# Nanobody designs against an archaeal DUF192 domain-containing protein

Target, a DUF192 domain-containing protein from Archaea: MIRCNGKLISEKERYCKNIFSQAHGLMFRSRQNLVMVFPTERKISLHMWFVFFPIDVLVVDASMKIVEIKKNFKPWTLWKSSVRGKYVIELAIQGKYEIGEKIKIIKSSSQGTF

Starting nanobody, numbered sequentially along the chain: EVQLVESGGGLVQPGGSLTLSCAASGSFSGIIGSAWYRQAPGKKRELVAGILSSGRSRYMDSVKGRFTISRDNAKNSVYLQMNSLRAEDTAVYYCAALILDDDEWPPYWGQGTLVTVSS

Folding the sequences together gives this model.
Amino acid sequence: MIRCNGKLISEKERYCKNIFSQAHGLMFRSRQNLVMVFPTERKISLHMWFVFFPIDVLVVDASMKIVEIKKNFKPWTLWKSSVRGKYVIELAIQGKYEIGEKIKIIKSSSQGTF
Amino acid sequence: EVQLVESGGGLVQPGGSLTLSCAASGSFSGIIGSAWYRQAPGKKRELVAGILSSGRSRYMDSVKGRFTISRDNAKNSVYLQMNSLRAEDTAVYYCAALILDDDEWPPYWGQGTLVTVSS
Repeated sequence: MIRCNGKLISEKERYCKNIFSQAHGLMFRSRQNLVMVFPTERKISLHMWFVFFPIDVLVVDASMKIVEIKKNFKPWTLWKSSVRGKYVIELAIQGKYEIGEKIKIIKSSSQGTF
Repeated sequence: EVQLVESGGGLVQPGGSLTLSCAASGSFSGIIGSAWYRQAPGKKRELVAGILSSGRSRYMDSVKGRFTISRDNAKNSVYLQMNSLRAEDTAVYYCAALILDDDEWPPYWGQGTLVTVSS
């Protein structure tokens, strides 16, 4: 579950915490939401090879703030962030987001809030 | 730098079977996903099947149940088992692969192998 300034933006999402799951991303999957979790803040390089639907991308820093947004990231394209992020949120349903908004991530399992 | 080499194409009768192979060679960090595409004369190149390094696979509807994609990590190879072949399966079949990267994520393509299904 993910909230942006208290507003629900994702009920159910896949979490990618290692290099391979992050590189796989949404390849060969149906529409769904995804979160990449990096050990430290870094520049982000994303691909949409073998992804068949567009997404919105939120780059989130270690303080849980949106620091960059890529709207309507299309299949068969590449994108690189201008800033560093610790989390990348990929949303299959487009919405409205603003840089500086606060993200709260709540996993349904025994894992804590990000 | 990665090279993909397809093999196993040829002439086959309707109802027959073929196995296509795609071997990756060169210097690379690892294959994260592979796919078979095909292009028939006068048609656009289309996805046939794909497989992740995790083993998860996906098929186009027209080949589901007849074709099977598989991989062998030790040989850096991906296979397409094609059964119950039809004239409509006649095409040049291309292997594609995505290598683990952190910057440009370039996909690699083979030169293609011709499959002809005819009496």

Every structure, gain, loss and neutral result described here was computed rather than measured.

1. The first candidate changed S to L at position 34 in CDR1 and G to D at position 50 in CDR2. The pair was expected to hurt badly. Both original residues had only grazed target F28, and the edited binder could not be placed reliably. Added bulk or charge may have been hard to accommodate there. The starting design remained the current lead.

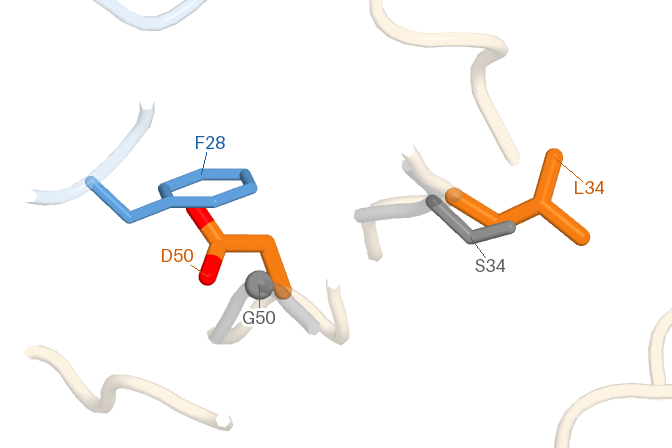
S to L at position 34 and G to D at position 50 are overlaid on the earlier pose near target F28, with old side chains gray, new ones orange and target residues blue. Only one of the repeated predictions is pictured each time, with dashes for its possible hydrogen bonds; the text counts only contacts that most of the models share.

2. In CDR3, W to Y at position 105 came with P to E at position 107. Together they were expected to help greatly, and this candidate became the current lead. Binder W105 had packed against target A23, H47 and L78 and hydrogen-bonded to S45 and W49. In a shifted pose, Y105 lay against target A23, S45, L46 and H47. Binder E107 kept proline's contact with target W49, added a hydrogen bond to it and reached L78. A carboxylate can accept a bond from tryptophan's ring NH, a plausible benefit, but neither edit was tested alone.

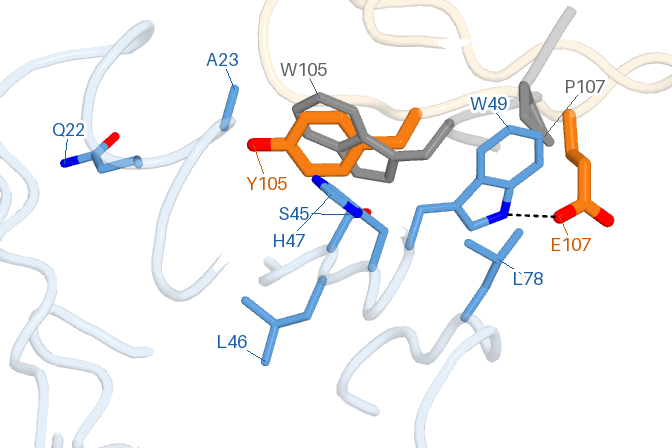
W to Y at position 105 and P to E at position 107 are shown with target A23, S45, L46, H47, W49 and L78.

3. I to L at position 51 in CDR2 was expected to hurt considerably. The residue merely traded a faint contact with target F50 for one with F28. Elsewhere, binder L100 lost target A23 and binder E107 lost target L78, although other contacts formed. The altered branching may have acted indirectly, through the nanobody's own packing.

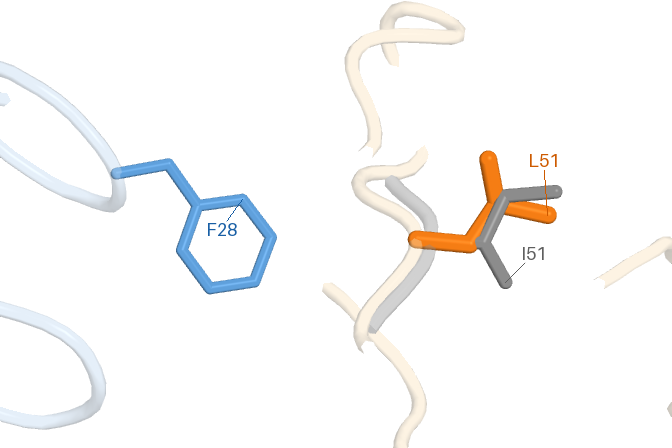
I to L at position 51 appears near target F28, with the old binder overlaid on the new pose.

4. The next candidate changed R to S at position 56 in CDR2, an edit expected to hurt substantially. Both side chains rested against target F28, so the local contact did not explain the result. Among wider rearrangements, binder R58 lost its packing with target F52, as did binder E107 with target W49.

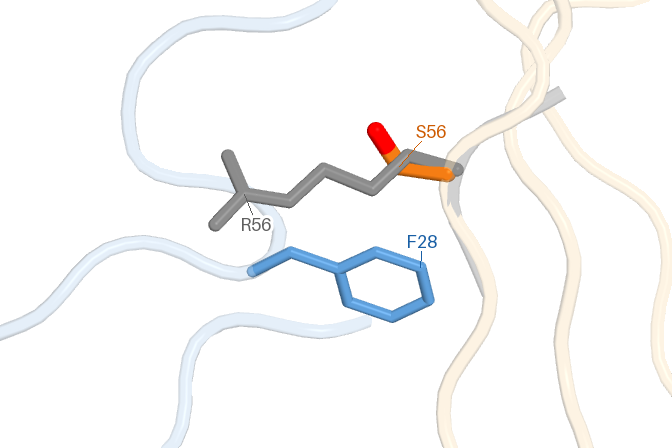
R to S at position 56 appears beside target F28, with the old binder overlaid on the new pose.

5. G to A at position 50 in CDR2 accompanied D to N at position 102 in CDR3. This combination was expected to hurt badly. Where glycine had only brushed target F50, alanine packed against F28 and F50, but contacts with target W76 and F52 disappeared elsewhere. Position 102 lost its charge and a marginal contact with target I19. Even a methyl group may have crowded the aromatic patch, though the edits were not separated.

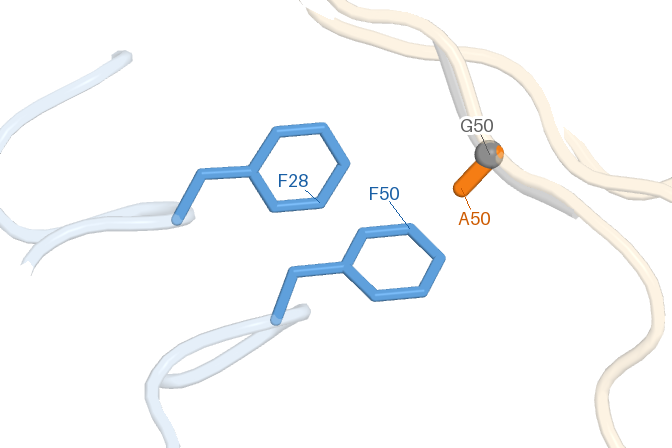
G to A at position 50 is shown with target F28 and F50, with the old binder overlaid on the new pose.

6. On its own, S to I at position 57 in CDR2 was expected to hurt severely. Serine had hardly reached target F28, yet isoleucine left no dependable model of the complex. A branched, nonpolar side chain might have disturbed the loop, but no contacts were available to show this.

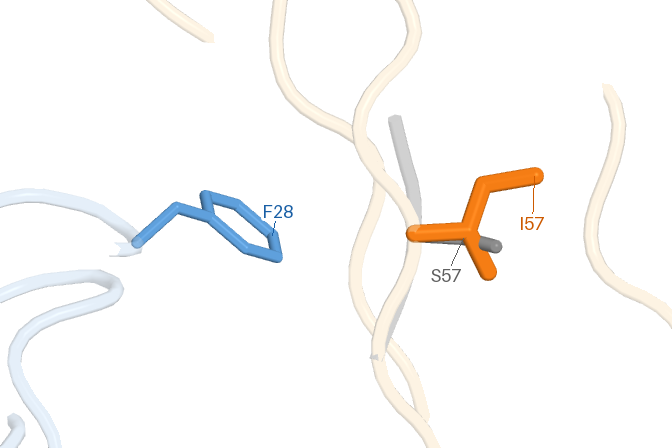
S to I at position 57 is overlaid on the earlier pose near target F28.

7. Pairing S to M at position 34 in CDR1 with R to K at position 58 in CDR2 was expected to make little difference, and neither edit was kept. Methionine, like serine, only skimmed target W49 and F50. Lysine lost target F28 but retained F52, suggesting that another long, positive side chain could stand in for arginine.

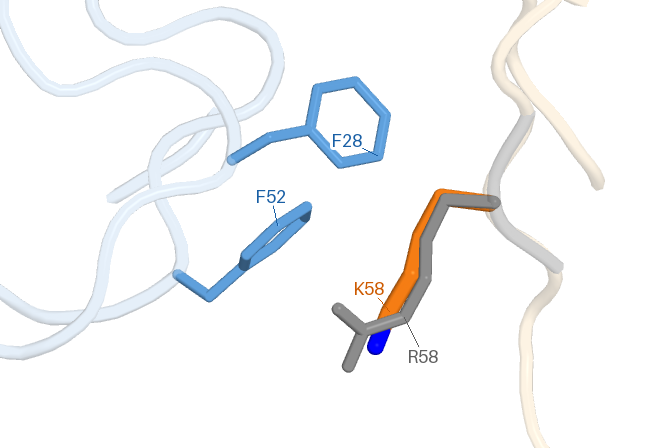
R to K at position 58 is shown with target F28 and F52.

8. This candidate combined R to Y at position 58 in CDR2 with Y to L at position 105 in CDR3. It was expected to hurt greatly, and no reliable pose emerged. The replaced residues had covered target F28 and F52 on one side, and A23 and S45 through H47 on the other. Disturbing either patch could have been responsible.

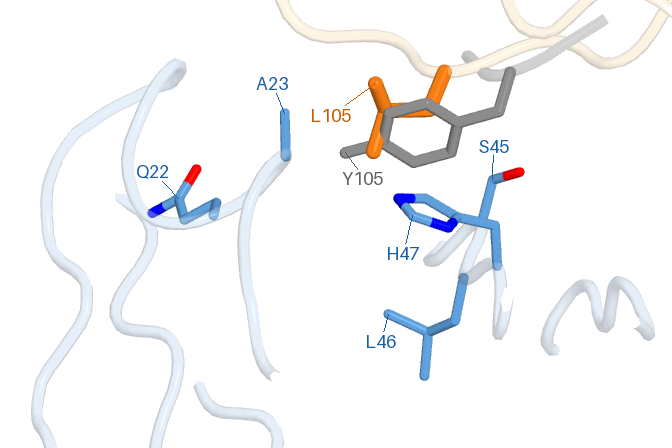
Y to L at position 105 is shown with target Q22, A23, S45, L46 and H47.

9. R to L at position 56 in CDR2 and E to I at position 107 in CDR3 were together expected to hurt. The pose moved, and position 56 exchanged target F28 for R29. Isoleucine packed against target W49 and F50 but gave up glutamate's hydrogen bond to W49 and its contact with L78. Nonpolar packing apparently did not make up for what the charged residues had supplied.

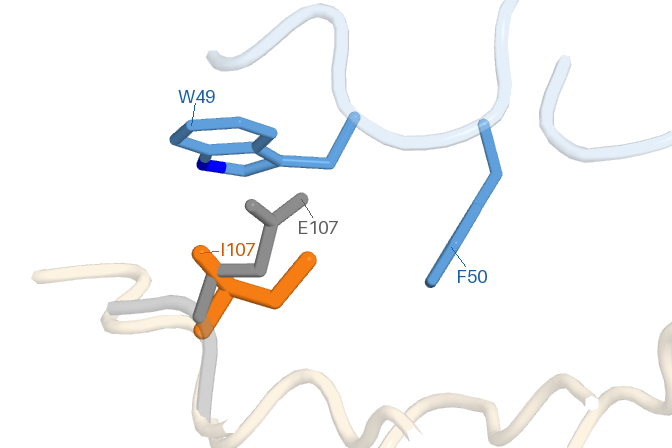
E to I at position 107 appears with target W49 and F50, with the old binder overlaid on the new pose.

10. Two CDR3 edits, D to S at position 103 and E to Y at position 107, were expected to hurt markedly. Aspartate's salt bridge and packing with target R42 gave way to a hydrogen bond from serine. Tyrosine still bonded to and lay against target W49 but missed L78. Losing the charge pair was a plausible cost, though it was not isolated.

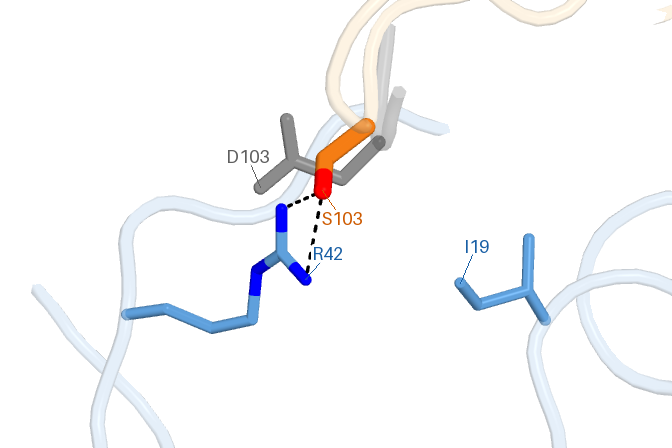
D to S at position 103 is shown with target I19 and R42.

11. In CDR1, G to M at position 33 joined A to V at position 35. The edits were expected to hurt a great deal. Glycine had scarcely met the target, whereas methionine pressed against its M27, H47 and W49. Valine added target F50 to alanine's W49 contact. However, the pose shifted and binder E104 lost its hydrogen bond to target S45, suggesting that the extra bulk displaced a better arrangement.

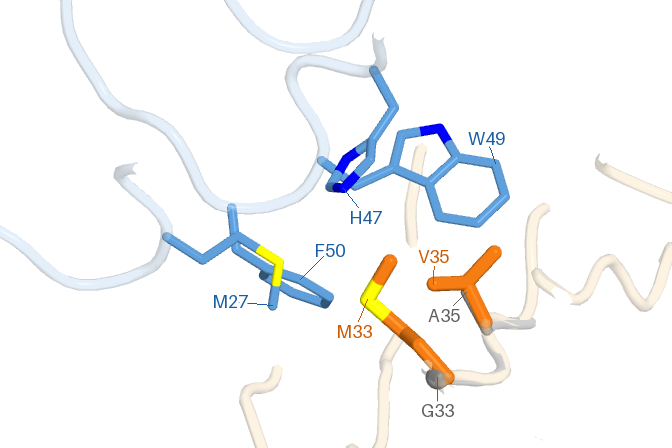
G to M at position 33 and A to V at position 35 appear with target M27, H47, W49 and F50, with the old binder overlaid on the new pose.

12. R to K at position 58 in CDR2, now with D to E at position 101 in CDR3, was expected to hurt. Lysine again kept target F52 and lost F28, while neither acid at position 101 held a steady target contact. Binder L100 lost target A23, so the longer acid may have nudged the loop, although the cause remained uncertain.

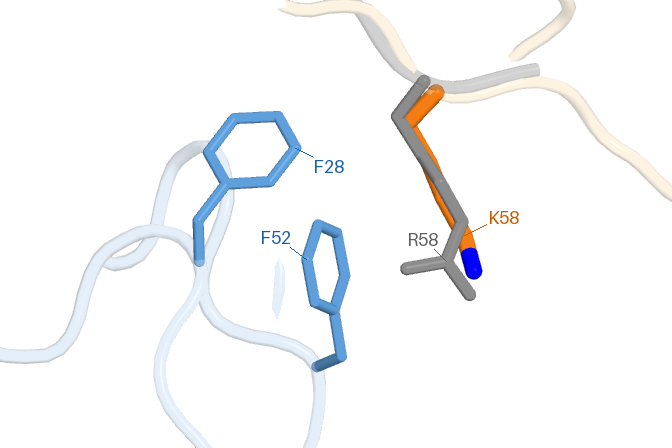
R to K at position 58 appears beside target F28 and F52.

13. L to Q at position 52 in CDR2 was expected neither to help nor to hurt, and the current lead stood. Glutamine preserved leucine's packing against target M27, F28 and F50. Despite those nonpolar neighbors, the position did not seem to require a purely hydrophobic side chain.

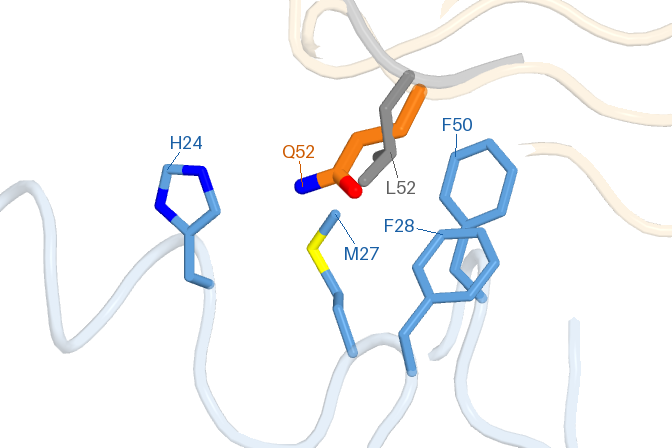
L to Q at position 52 is shown with target H24, M27, F28 and F50.

14. A candidate with G to S at position 50 in CDR2 and Y to H at position 105 in CDR3 was expected to hurt severely. It could not be positioned with confidence. Serine may have crowded the space near target F50, or histidine's smaller ring may have failed to replace tyrosine against target A23 and S45 through H47.

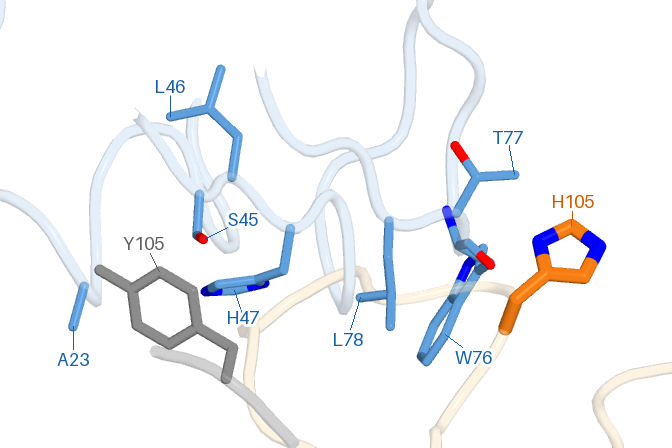
Y to H at position 105 is overlaid on the earlier pose among target A23, S45, L46, H47, W76 and L78.

15. L to S at position 52 in CDR2 was expected to help, and the candidate became the current lead. Serine let go of target M27 while staying against F28 and F50. Because polar glutamine had been neutral, smaller size seemed a likelier explanation than polarity alone, perhaps easing the fit against the two rings.

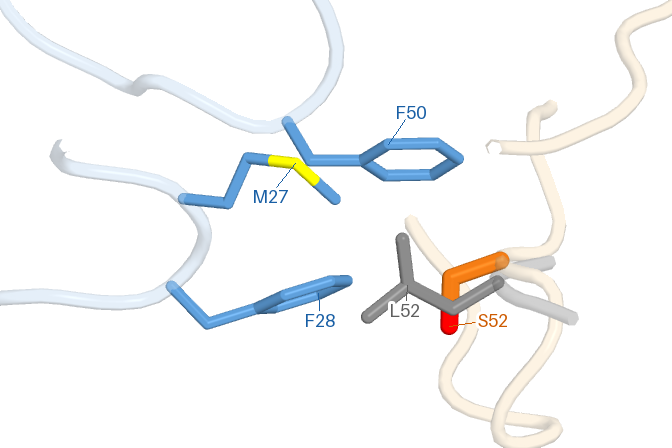
L to S at position 52 is shown with target M27, F28 and F50.

16. With S to M at position 34 in CDR1 and L to Y at position 100 in CDR3, little change was expected, and the pair was not adopted. Position 34 stayed at the fringe of target W49 and F50. Tyrosine kept leucine's contact with target I19 but lost A23, suggesting that this site could accept a ring without profiting from it.

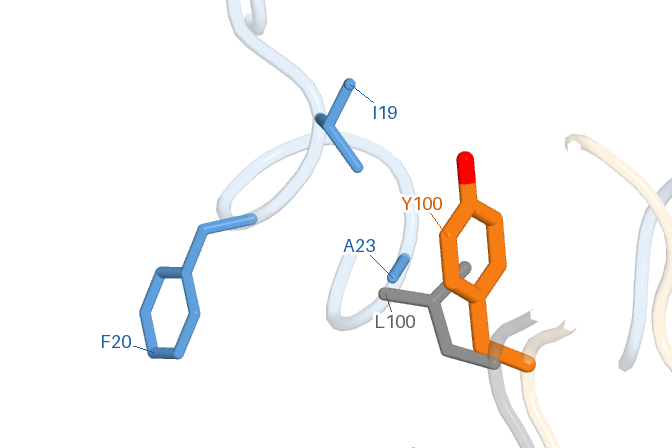
L to Y at position 100 is shown with target I19, F20 and A23.

17. Tested alone, R to K at position 58 in CDR2 was expected to be neutral, so arginine stayed. Both residues leaned on target F52, consistent with either long, positive side chain suiting an aromatic face.

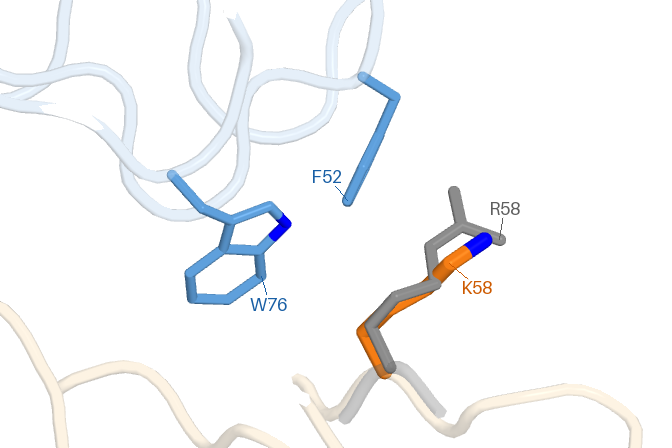
R to K at position 58 is shown with target F52 and W76.

18. D to G at position 101 in CDR3 was expected to have no appreciable effect and was not carried forward. Neither residue engaged the target steadily. Binder L100 lost target I19 and A23, while a hydrogen bond to target S45 passed from binder E104 to the backbone of D103. The loop seemed able to rearrange at little net cost.

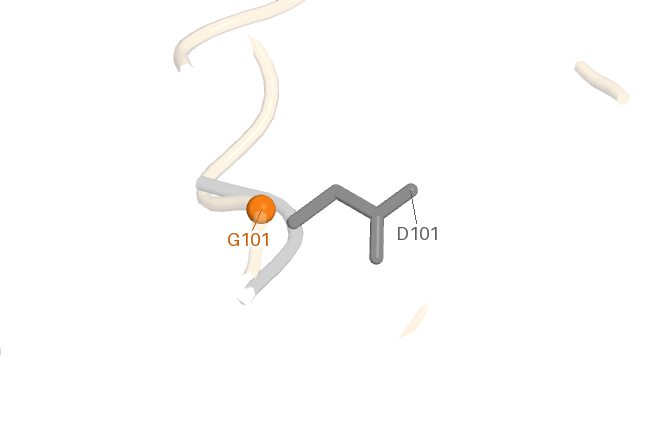
D to G at position 101 is shown with no target residue close enough to draw.

The best design was candidate 15, predicted to be far better than the start and modelled with a confident interface. It carried L to S at position 52, W to Y at position 105 and P to E at position 107.

Final sequence: EVQLVESGGGLVQPGGSLTLSCAASGSFSGIIGSAWYRQAPGKKRELVAGISSSGRSRYMDSVKGRFTISRDNAKNSVYLQMNSLRAEDTAVYYCAALILDDDEYPEYWGQGTLVTVSS

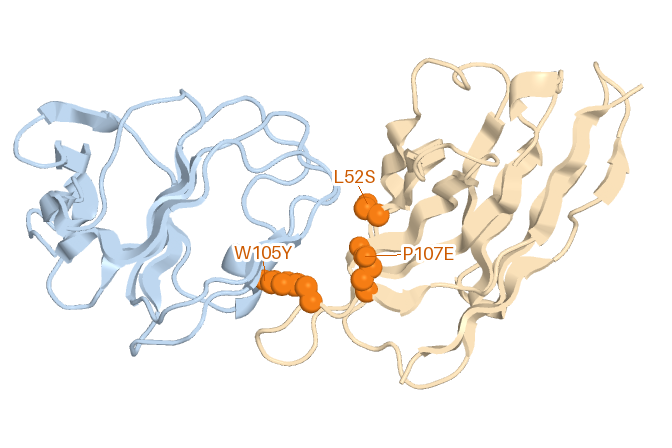
The final complex is shown with the target pale blue, the binder pale orange and side chains that differ from the start as orange spheres.

Against this target, the predictions favored a CDR3 that combined packing with well-placed acids. Binder Y105 lay against target A23 and the S45 to H47 strand, and binder E107 bonded to target W49, although their benefit was shown only as a pair. Binder D103 and E104 formed salt bridges with target R42 and K80, respectively. Nonpolar binder residues I32, A35, L47, A96, L98 and L100 covered a surface made of target I19, A23, M27, H47, W49 and W76.

In CDR2, the predictions favored a small serine at position 52 against target F28 and F50, arginine at 56 against F28, and arginine or lysine at 58 against F52. They argued for keeping binder I51 and S57, despite their slight contact with the target. On the less direct evidence of paired edits, they also disfavored enlarging binder G33, A35 or G50, removing the acids at 103 or 107, and replacing Y105 with leucine or histidine.